# Mutating an antibody Fv against human PPT2

The surface covered by this antibody Fv lay on the human lysosomal thioesterase PPT2. It consisted of loops with exposed backbone and acidic side chains, bordered by helices and strands bearing aromatic and aliphatic groups.

Target sequence: SYKPVIVVHGLFDSSYSFRHLLEYINETHPGTVVTVLDLFDGRESLRPLWEQVQGFREAVVPIMAKAPQGVHLICYSQGGLVCRALLSVMDDHNVDSFISLSSPQMGQYGDTDYLKWLFPTSMRSNLYRICYSPWGQEFSICNYWHDPHHDDLYLNASSFLALINGERDHPNATVWRKNFLRVGHLVLIGGPDDGVITPWQSSFFGFYDANETVLEMEEQLVYLRDSFGLKTLLARGAIVRCPMAGISHTAWHSNRTLYETCIEPWLS

Starting Fv: VH: QVQLVQSGAEVKKPGSSVKVSCKASGGTFSNYAISWVRQAPGQGLEYLGYIIPEYGVANYNEKFKGRVTITADKSTSTAYMELSSLRSEDTAVYYCARGSKWFDSTPYYMDVWGQGTMVTVSS VL: DVVMTQSPLSLPVTLGQPASISCRSSQSLVHSDGNTYLYWFQQRPGQSPRRLIYKVSNRDSGVPDRFSGSGSGTDFTLKISRVEAEDVGVYYCMQGTYWPPTFGQGTKLEIK

Co-folded model of the target and the binder:
Amino acid sequence: SYKPVIVVHGLFDSSYSFRHLLEYINETHPGTVVTVLDLFDGRESLRPLWEQVQGFREAVVPIMAKAPQGVHLICYSQGGLVCRALLSVMDDHNVDSFISLSSPQMGQYGDTDYLKWLFPTSMRSNLYRICYSPWGQEFSICNYWHDPHHDDLYLNASSFLALINGERDHPNATVWRKNFLRVGHLVLIGGPDDGVITPWQSSFFGFYDANETVLEMEEQLVYLRDSFGLKTLLARGAIVRCPMAGISHTAWHSNRTLYETCIEPWLS
Amino acid sequence: QVQLVQSGAEVKKPGSSVKVSCKASGGTFSNYAISWVRQAPGQGLEYLGYIIPEYGVANYNEKFKGRVTITADKSTSTAYMELSSLRSEDTAVYYCARGSKWFDSTPYYMDVWGQGTMVTVSS
Amino acid sequence: DVVMTQSPLSLPVTLGQPASISCRSSQSLVHSDGNTYLYWFQQRPGQSPRRLIYKVSNRDSGVPDRFSGSGSGTDFTLKISRVEAEDVGVYYCMQGTYWPPTFGQGTKLEIK
């Protein structure tokens, strides 16, 4: 039988969005128990990410307990950040494949319709004024906002991303790294036609330098210092990169070619 | 310096399949996207799809989905395009072209082109 | 699919005179990363396409400086400041911002 699959949705999302993904899993892995977590739906996805991590943790514990041989995570967009934090804070997780589906793993620095809806007078160049305030950090979007032109403010103000990346000293950093390293595979999925994740290479732990030149994962300080285990995972052969052009942000979980190429092989 | 050399011309019957090869030499292959484009006689250019050989990831223009398969062999630096259920309107010159590195940009960069392979479909 | 419309489709030009080819897209070609993925290709008679211009205005290595590209949003232009005999062929614009990439119909440049 196949390991159970837990699905974590993204910003302004709900479990219904994954109906096609569920169909694909049923076709290729019949009998797989798939749970799409129905927490922090819609506007609740704007709540602070640590609050979401706590809620999702409580939901996954009984599922993992019933599956001692392990589970898989499929985590979409903002949900991929929730899942990475889960893997860090849970010393008892049994996740084999962590499948990150177009998630802003190194942060976001883009003018999107979501930002215009939430902060209509702001642009990426000035959003740091809102996001790097205590009030701004109460919104999930700001928890992973990463302005490459205000790195000192990011490092000081980020209540989530700078901590889970090990970019700011934290007493739990060593434990979080140990816990994250218990994952069997880290599967990174994304592509240039996403249209929302900016830079799209954030889904592969790439990000802008101060000149807005994208540096690869292996060029990032957090990789070089092995702050939360990326270098160790790569050396083990545990990081799988599956870039695919031609897929928009809302289509990652409803594209059969993407599923068959990038997801299916990791659902043992 | 990189060159893309394609297999020779083919004549095919309707309903059959064709497989065109594209071999890269004089440069790196596996971490670039390899695109396929066709041109019917006297007509313009039409994009078919691409592959990123390092990851075995391919995607196709929806117009051709179900009939086209693009593959690659990293050990021989060769990409392949196979088109099935051939019709007379598939008569065209088929080109491969090297795209960008997967990480830098979209796969549509197409800075180096093969010489083209004429495929003729006739009864 | 994004529709790319070229004009003119046929362009007879006297040697030494300028030529201008227009390309219009059905929607803005500005990518979320801020780049505009608009390309120009030249296909000489009997040859494979050759890229001349990438990202609107950047000339490829080995392309003469008499070729220039310009434009923004939905409207783009390829200019040849002084047409030479070797410039005969068909010119295509292509967009690479949206999947799938799409080409204009082509502009056949001829010496009159």

All structures and outcomes here were computed, and none was measured in an assay. Numbering is sequential along each chain. Binder residues are marked VH or VL, and unmarked residues belong to PPT2.

In the starting model, VH CDR2 lay along R241 to A245, VH W102 rested against W200, F204 and P243, and VH F103 against Q201 and V214 to E216. VH Y108 and VL CDR1 met the loop from P192 to G195. Each candidate was made from the best design so far, called the parent.

## 1. VL P101R

The VL P101R mutant looked like a probable step backward in predicted binding. The CDR3 proline had no stable target contact, whereas arginine formed a salt bridge with D193. However, VH F103, T106 and P107 lost their packing against L215, P192 and A245, respectively, which may have outweighed the new charge pair. The starting design remained the parent.

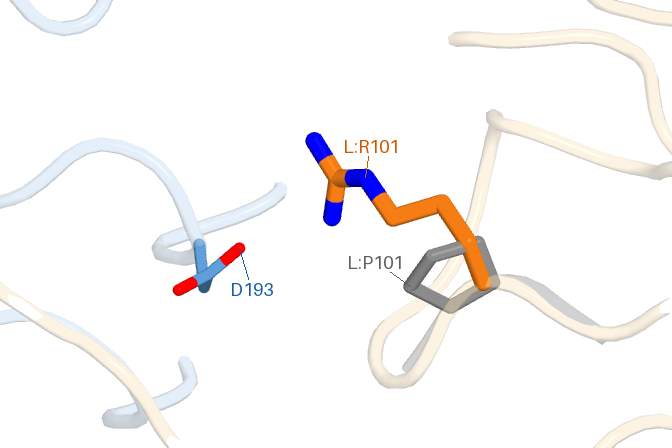
VL P101R near D193, with the old binder laid onto the new pose, the old side chain gray, the new one orange and target residues blue. The close-ups each come from a single predicted structure, whose polar contacts are dashed; the text follows the consensus of the predictions, so the two can differ.

## 2. VH A33Y, VH V57T and VL S32F

Relative to the parent, VH A33Y, VH V57T and VL S32F made the predicted interaction stronger. VH Y33 reached A245, which alanine had not. VH T57 exchanged valine's contact with M244 for C242, P243 and T261, and hydrogen-bonded to the P243 backbone, something a valine side chain cannot do. VL F32 lay against G195, as serine had. No mutation could be credited alone, and all three were carried forward.

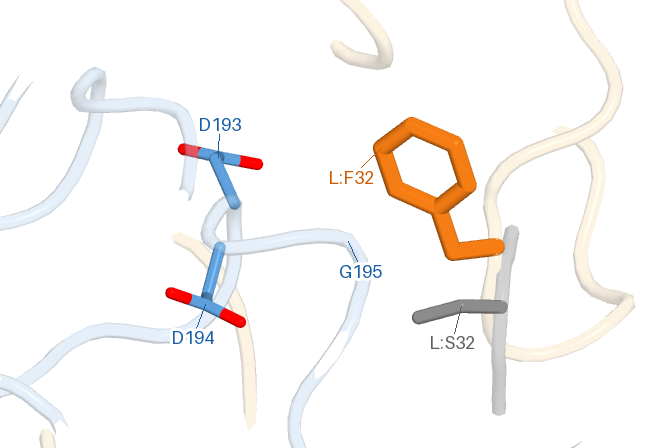
VL S32F beside D193, D194 and G195.

## 3. VH Y33A and VL F32T

For the variant with VH Y33A and VL F32T, modelled binding deteriorated. VH A33 gave up the A245 contact, and VL T32 traded packing against G195 for a hydrogen bond to T198. New contacts from VL D33 to R124 and VL W99 to D193 apparently did not compensate. The parent was kept.

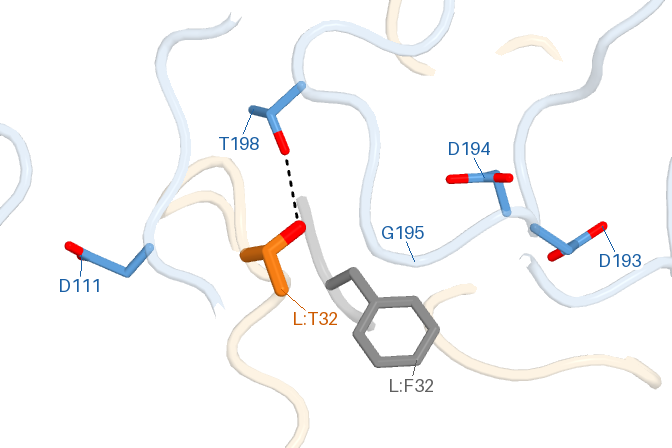
VL F32T with D111, D193, D194, G195 and T198.

## 4. VH Y33A, VH N59S and VL F32S

Introduced together, VH Y33A, VH N59S and VL F32S roughly conserved the predicted affinity. VH A33 again lost A245, and VL S32 left G195 and only grazed R124. VH S59 retained asparagine's hydrogen bond to the A245 backbone and added packing there. VL W99 gained contacts with D193 and A245, perhaps offsetting losses at VH Y50, T106 and P107. The tyrosine at VH 33 was thus dispensable in this combination, but the parent stayed.

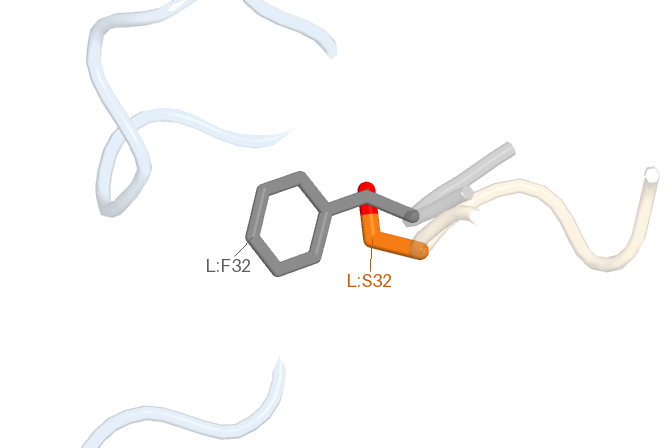
VL F32S, with the old binder laid onto the new pose and no target residue near enough to draw.

## 5. VH Y50F, G56K and T106E

In the variant with VH Y50F, G56K and T106E, computed recognition of PPT2 was intact. Lacking a hydroxyl, VH F50 lost the hydrogen bond to the A245 backbone but still packed there. VH K56 merely brushed T261, and VH E106 lost threonine's contact with P192. Meanwhile, VH P107 shifted from A245 to P192, and VH S105 hydrogen-bonded to W200 and Q201. Gains and losses seemed to balance, and the mutations were not retained.

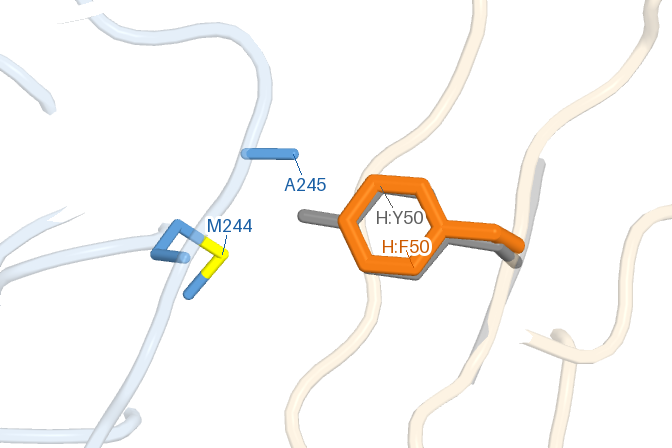
VH Y50F beside M244 and A245.

## 6. VH F103N and P107M

With VH F103N and P107M, affinity was estimated to be far lower than the parent's. VH F103 had contacted Q201, V214, L215 and E216, and VH P107 had touched A245. The mutant could not be placed reliably, so its contacts were unknown. Losing a broad aromatic surface, a loop-stiffening proline or both could have been responsible. The candidate was discarded.

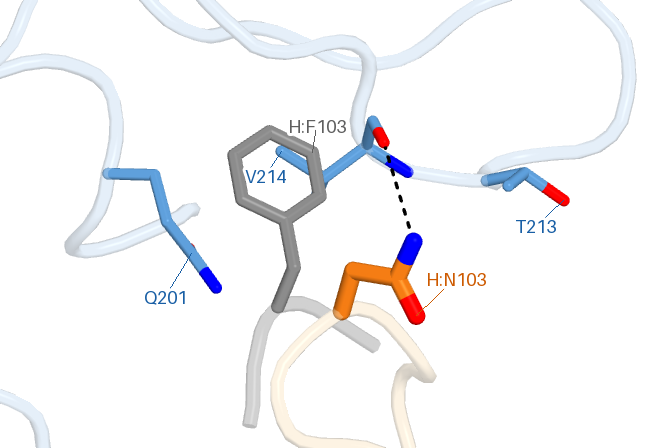
VH F103N near Q201, T213 and V214, with the old binder laid onto the new pose.

## 7. VL H31R, F32N and D33R

The mutant carrying VL H31R, F32N and D33R looked like an improvement in predicted binding. VL R31 kept histidine's hydrogen bond to the P192 backbone and added a salt bridge with D193. VL N32 replaced ring packing against G195 with a hydrogen bond to its backbone. Where aspartate had made no lasting contact, VL R33 lay against T198 and hydrogen-bonded to Y208, though close to the like charge of R124. Hydrogen-bond donors and positive charge plausibly suited this acidic loop. The candidate became the parent.

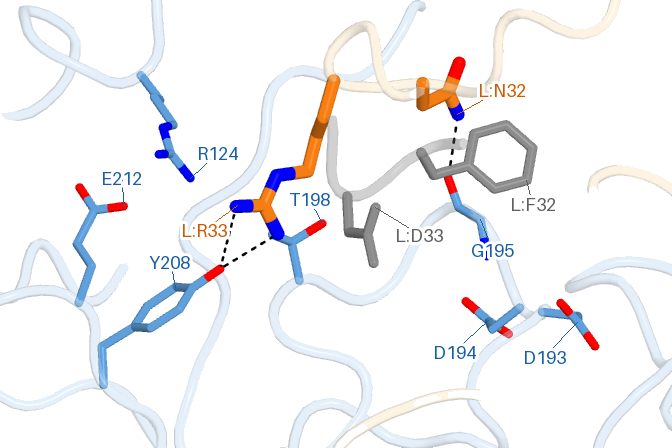
VL F32N and D33R among R124, D193, G195, T198, Y208 and E212.

## 8. VL R33T

Relative to the parent, VL R33T made the modelled interaction neither stronger nor weaker. Threonine only skimmed T198 and lost the Y208 bond, but also removed the positive charge near R124. Elsewhere, VH K65 lost its hydrogen bond to T257. VL R33 therefore seemed unnecessary for the preceding gain, although it stayed in the unchanged parent.

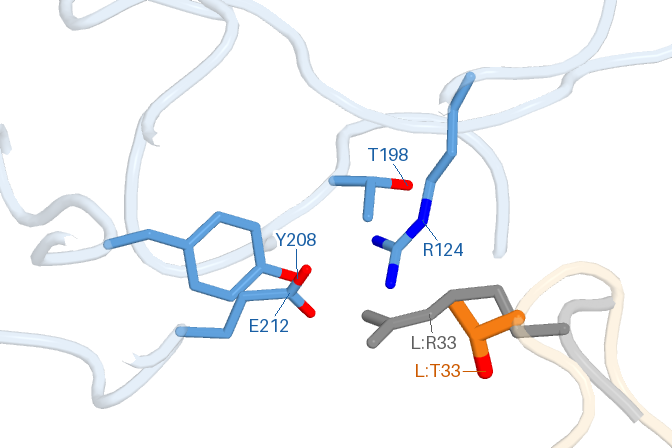
VL R33T with R124, T198, Y208 and E212.

## 9. VH Y50I

For the VH Y50I variant, predicted binding improved. Isoleucine still packed against A245, without tyrosine's hydrogen bond. VH T57 gained packing against P243 and M244 while leaving T261, VH S105 bonded to W200, and VH T106 and P107 lost contacts. Phenylalanine had also lacked the hydroxyl in candidate 5, with no net gain in that combination, so the smaller, branched shape may have let neighbouring residues settle better. The mutation was carried forward.

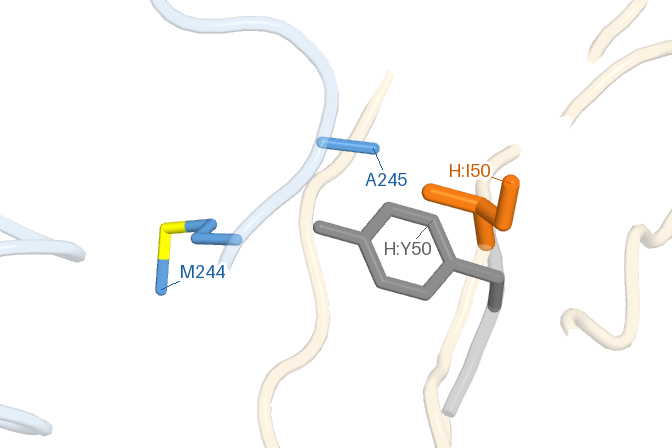
VH Y50I beside M244 and A245.

## 10. VH G56S, VH K101R and VL N32Y

Introduced into the parent, VH G56S, VH K101R and VL N32Y left the expected affinity about the same. VH S56, like glycine, scarcely reached T261. VH R101 made a salt bridge with E216 that lysine had not. VL Y32 retained a bond to the G195 backbone, packed there, and exchanged the T198 bond for one to the V196 backbone. The added contacts brought no evident benefit, and the parent stood.

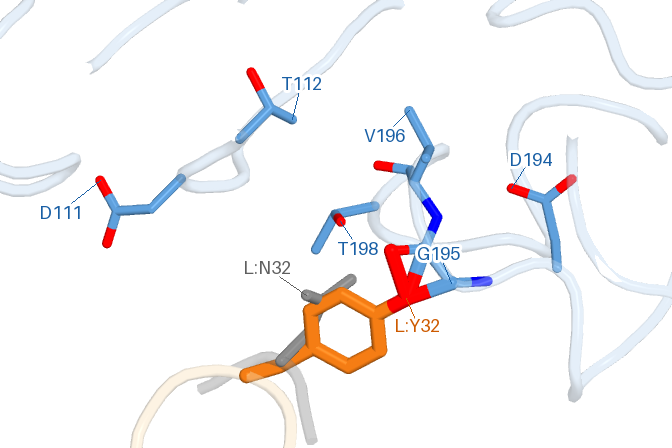
VL N32Y with D111, T112, D194, G195, V196 and T198.

## 11. VH N31S, VL N32Y and VL R33T

In the variant with VH N31S, VL N32Y and VL R33T, predicted recognition was essentially unchanged. Neither residue at VH 31 engaged the target. VL Y32 packed against G195 and T198 instead of bonding to them, and hydrogen-bonded to the I197 backbone. VL T33 lost the salt bridge that arginine made with E212 in this parent. New contacts from VH T57 to T261 and VL R31 to P192 may have compensated. The parent was retained.

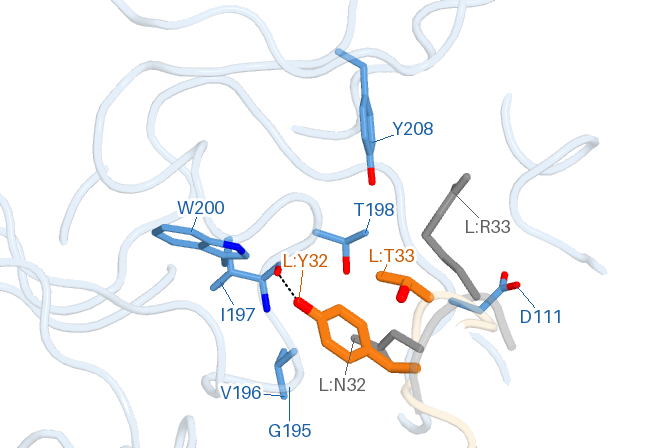
VL N32Y and R33T near G195, V196, I197, T198 and Y208.

## 12. VL V30L

The VL V30L variant's affinity was estimated to be close to the parent's. Neither aliphatic side chain held a target contact, consistent with a neutral exchange. VH T57 reached T261 and VL R31 reached G195, while VL R33 approached the like-charged K116. The mutation was not adopted.

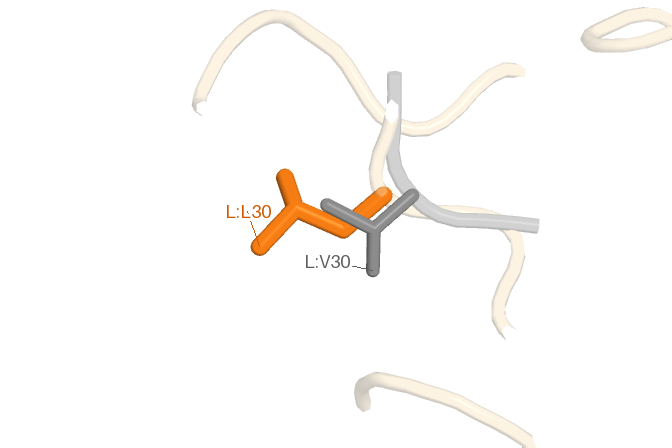
VL V30L, with no target residue near enough to draw.

## 13. VL N32Y and Y98K

The mutant with VL N32Y and Y98K looked like an even trade in predicted binding. VL Y32 gave up asparagine's hydrogen bonds, spread across G110, D111, T112 and T198, and bonded to the D111 backbone. VL 98 had no stable contact before or after, and VL R31 moved its backbone bond from D193 to P192. Again, tyrosine's wider reach came with no advantage, and the parent stayed.

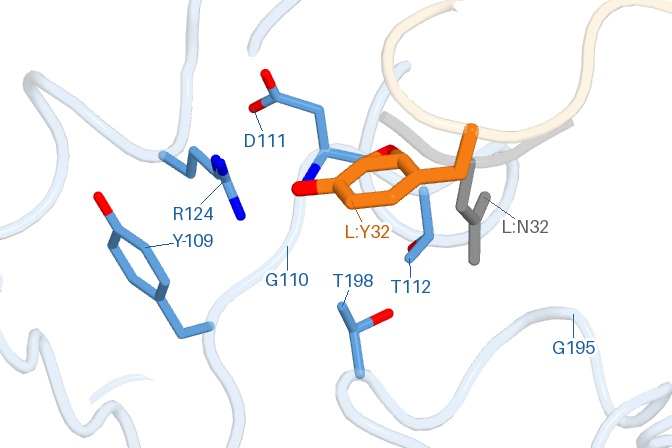
VL N32Y with G110, D111, T112, G195 and T198.

## 14. VH I50Y, VL N32F and VL R33D

Relative to the parent, VH I50Y, VL N32F and VL R33D made the computed interaction weaker. VH Y50 regained its bond to the A245 backbone. VL F32 rested against G195 but lost asparagine's bonds to G195 and T198, and VL D33 could not pair with the acidic E212. The decline agreed with candidates 7 and 9, although it could not be assigned to one reversion. None was kept.

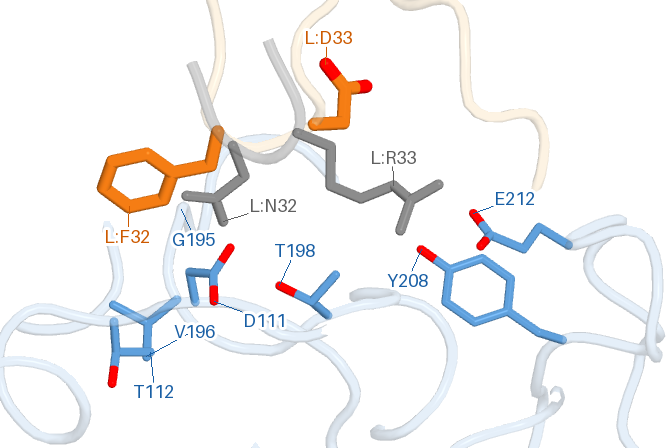
VL N32F and R33D near G195, T198, Y208 and E212.

## The resulting design

Candidate 9 was the best overall, with a confidently modelled interface and far better predicted binding than the start. It carried VH A33Y, Y50I and V57T, with VL H31R, S32N and D33R.

Final Fv: VH: QVQLVQSGAEVKKPGSSVKVSCKASGGTFSNYYISWVRQAPGQGLEYLGIIIPEYGTANYNEKFKGRVTITADKSTSTAYMELSSLRSEDTAVYYCARGSKWFDSTPYYMDVWGQGTMVTVSS VL: DVVMTQSPLSLPVTLGQPASISCRSSQSLVRNRGNTYLYWFQQRPGQSPRRLIYKVSNRDSGVPDRFSGSGSGTDFTLKISRVEAEDVGVYYCMQGTYWPPTFGQGTKLEIK

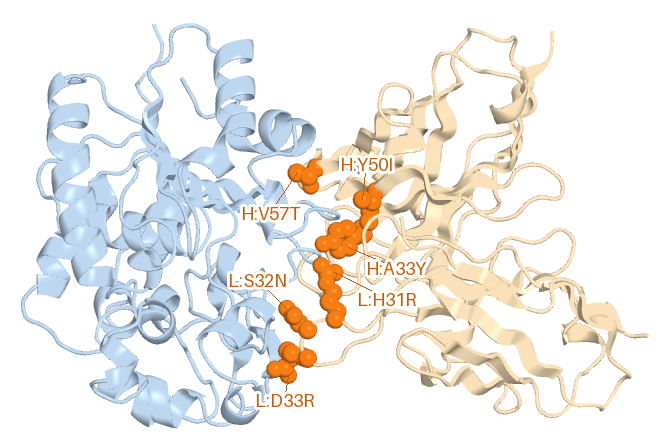
The final complex, with PPT2 pale blue, the binder pale orange and side chains differing from the start as orange spheres.

## What PPT2 asked of a binder

Along P243 to A245, the predictions favored compact packing and hydrogen bonds to backbone: isoleucine at VH 50, the only individually isolated gain, and small polar residues at VH 57 and 59. Aromatic VH Y55 and W102, never varied, covered R241 and P243, with the tryptophan extending to W200 and F204. VH F103 supplied a ring against Q201 and V214 to E216.

Around D193 to T198, the predictions favored arginine at VL 31 together with a hydrogen-bonding residue at VL 32, where asparagine served and tyrosine was tolerated. VL 33 accepted arginine or threonine.

The predictions argued most strongly against replacing VH F103 and P107 together with asparagine and methionine. They also disfavored pairing VH A33 with VL T32, restoring VH Y50 alongside VL F32 and D33, and probably placing arginine at VL 101, where a new salt bridge came at the expense of existing packing.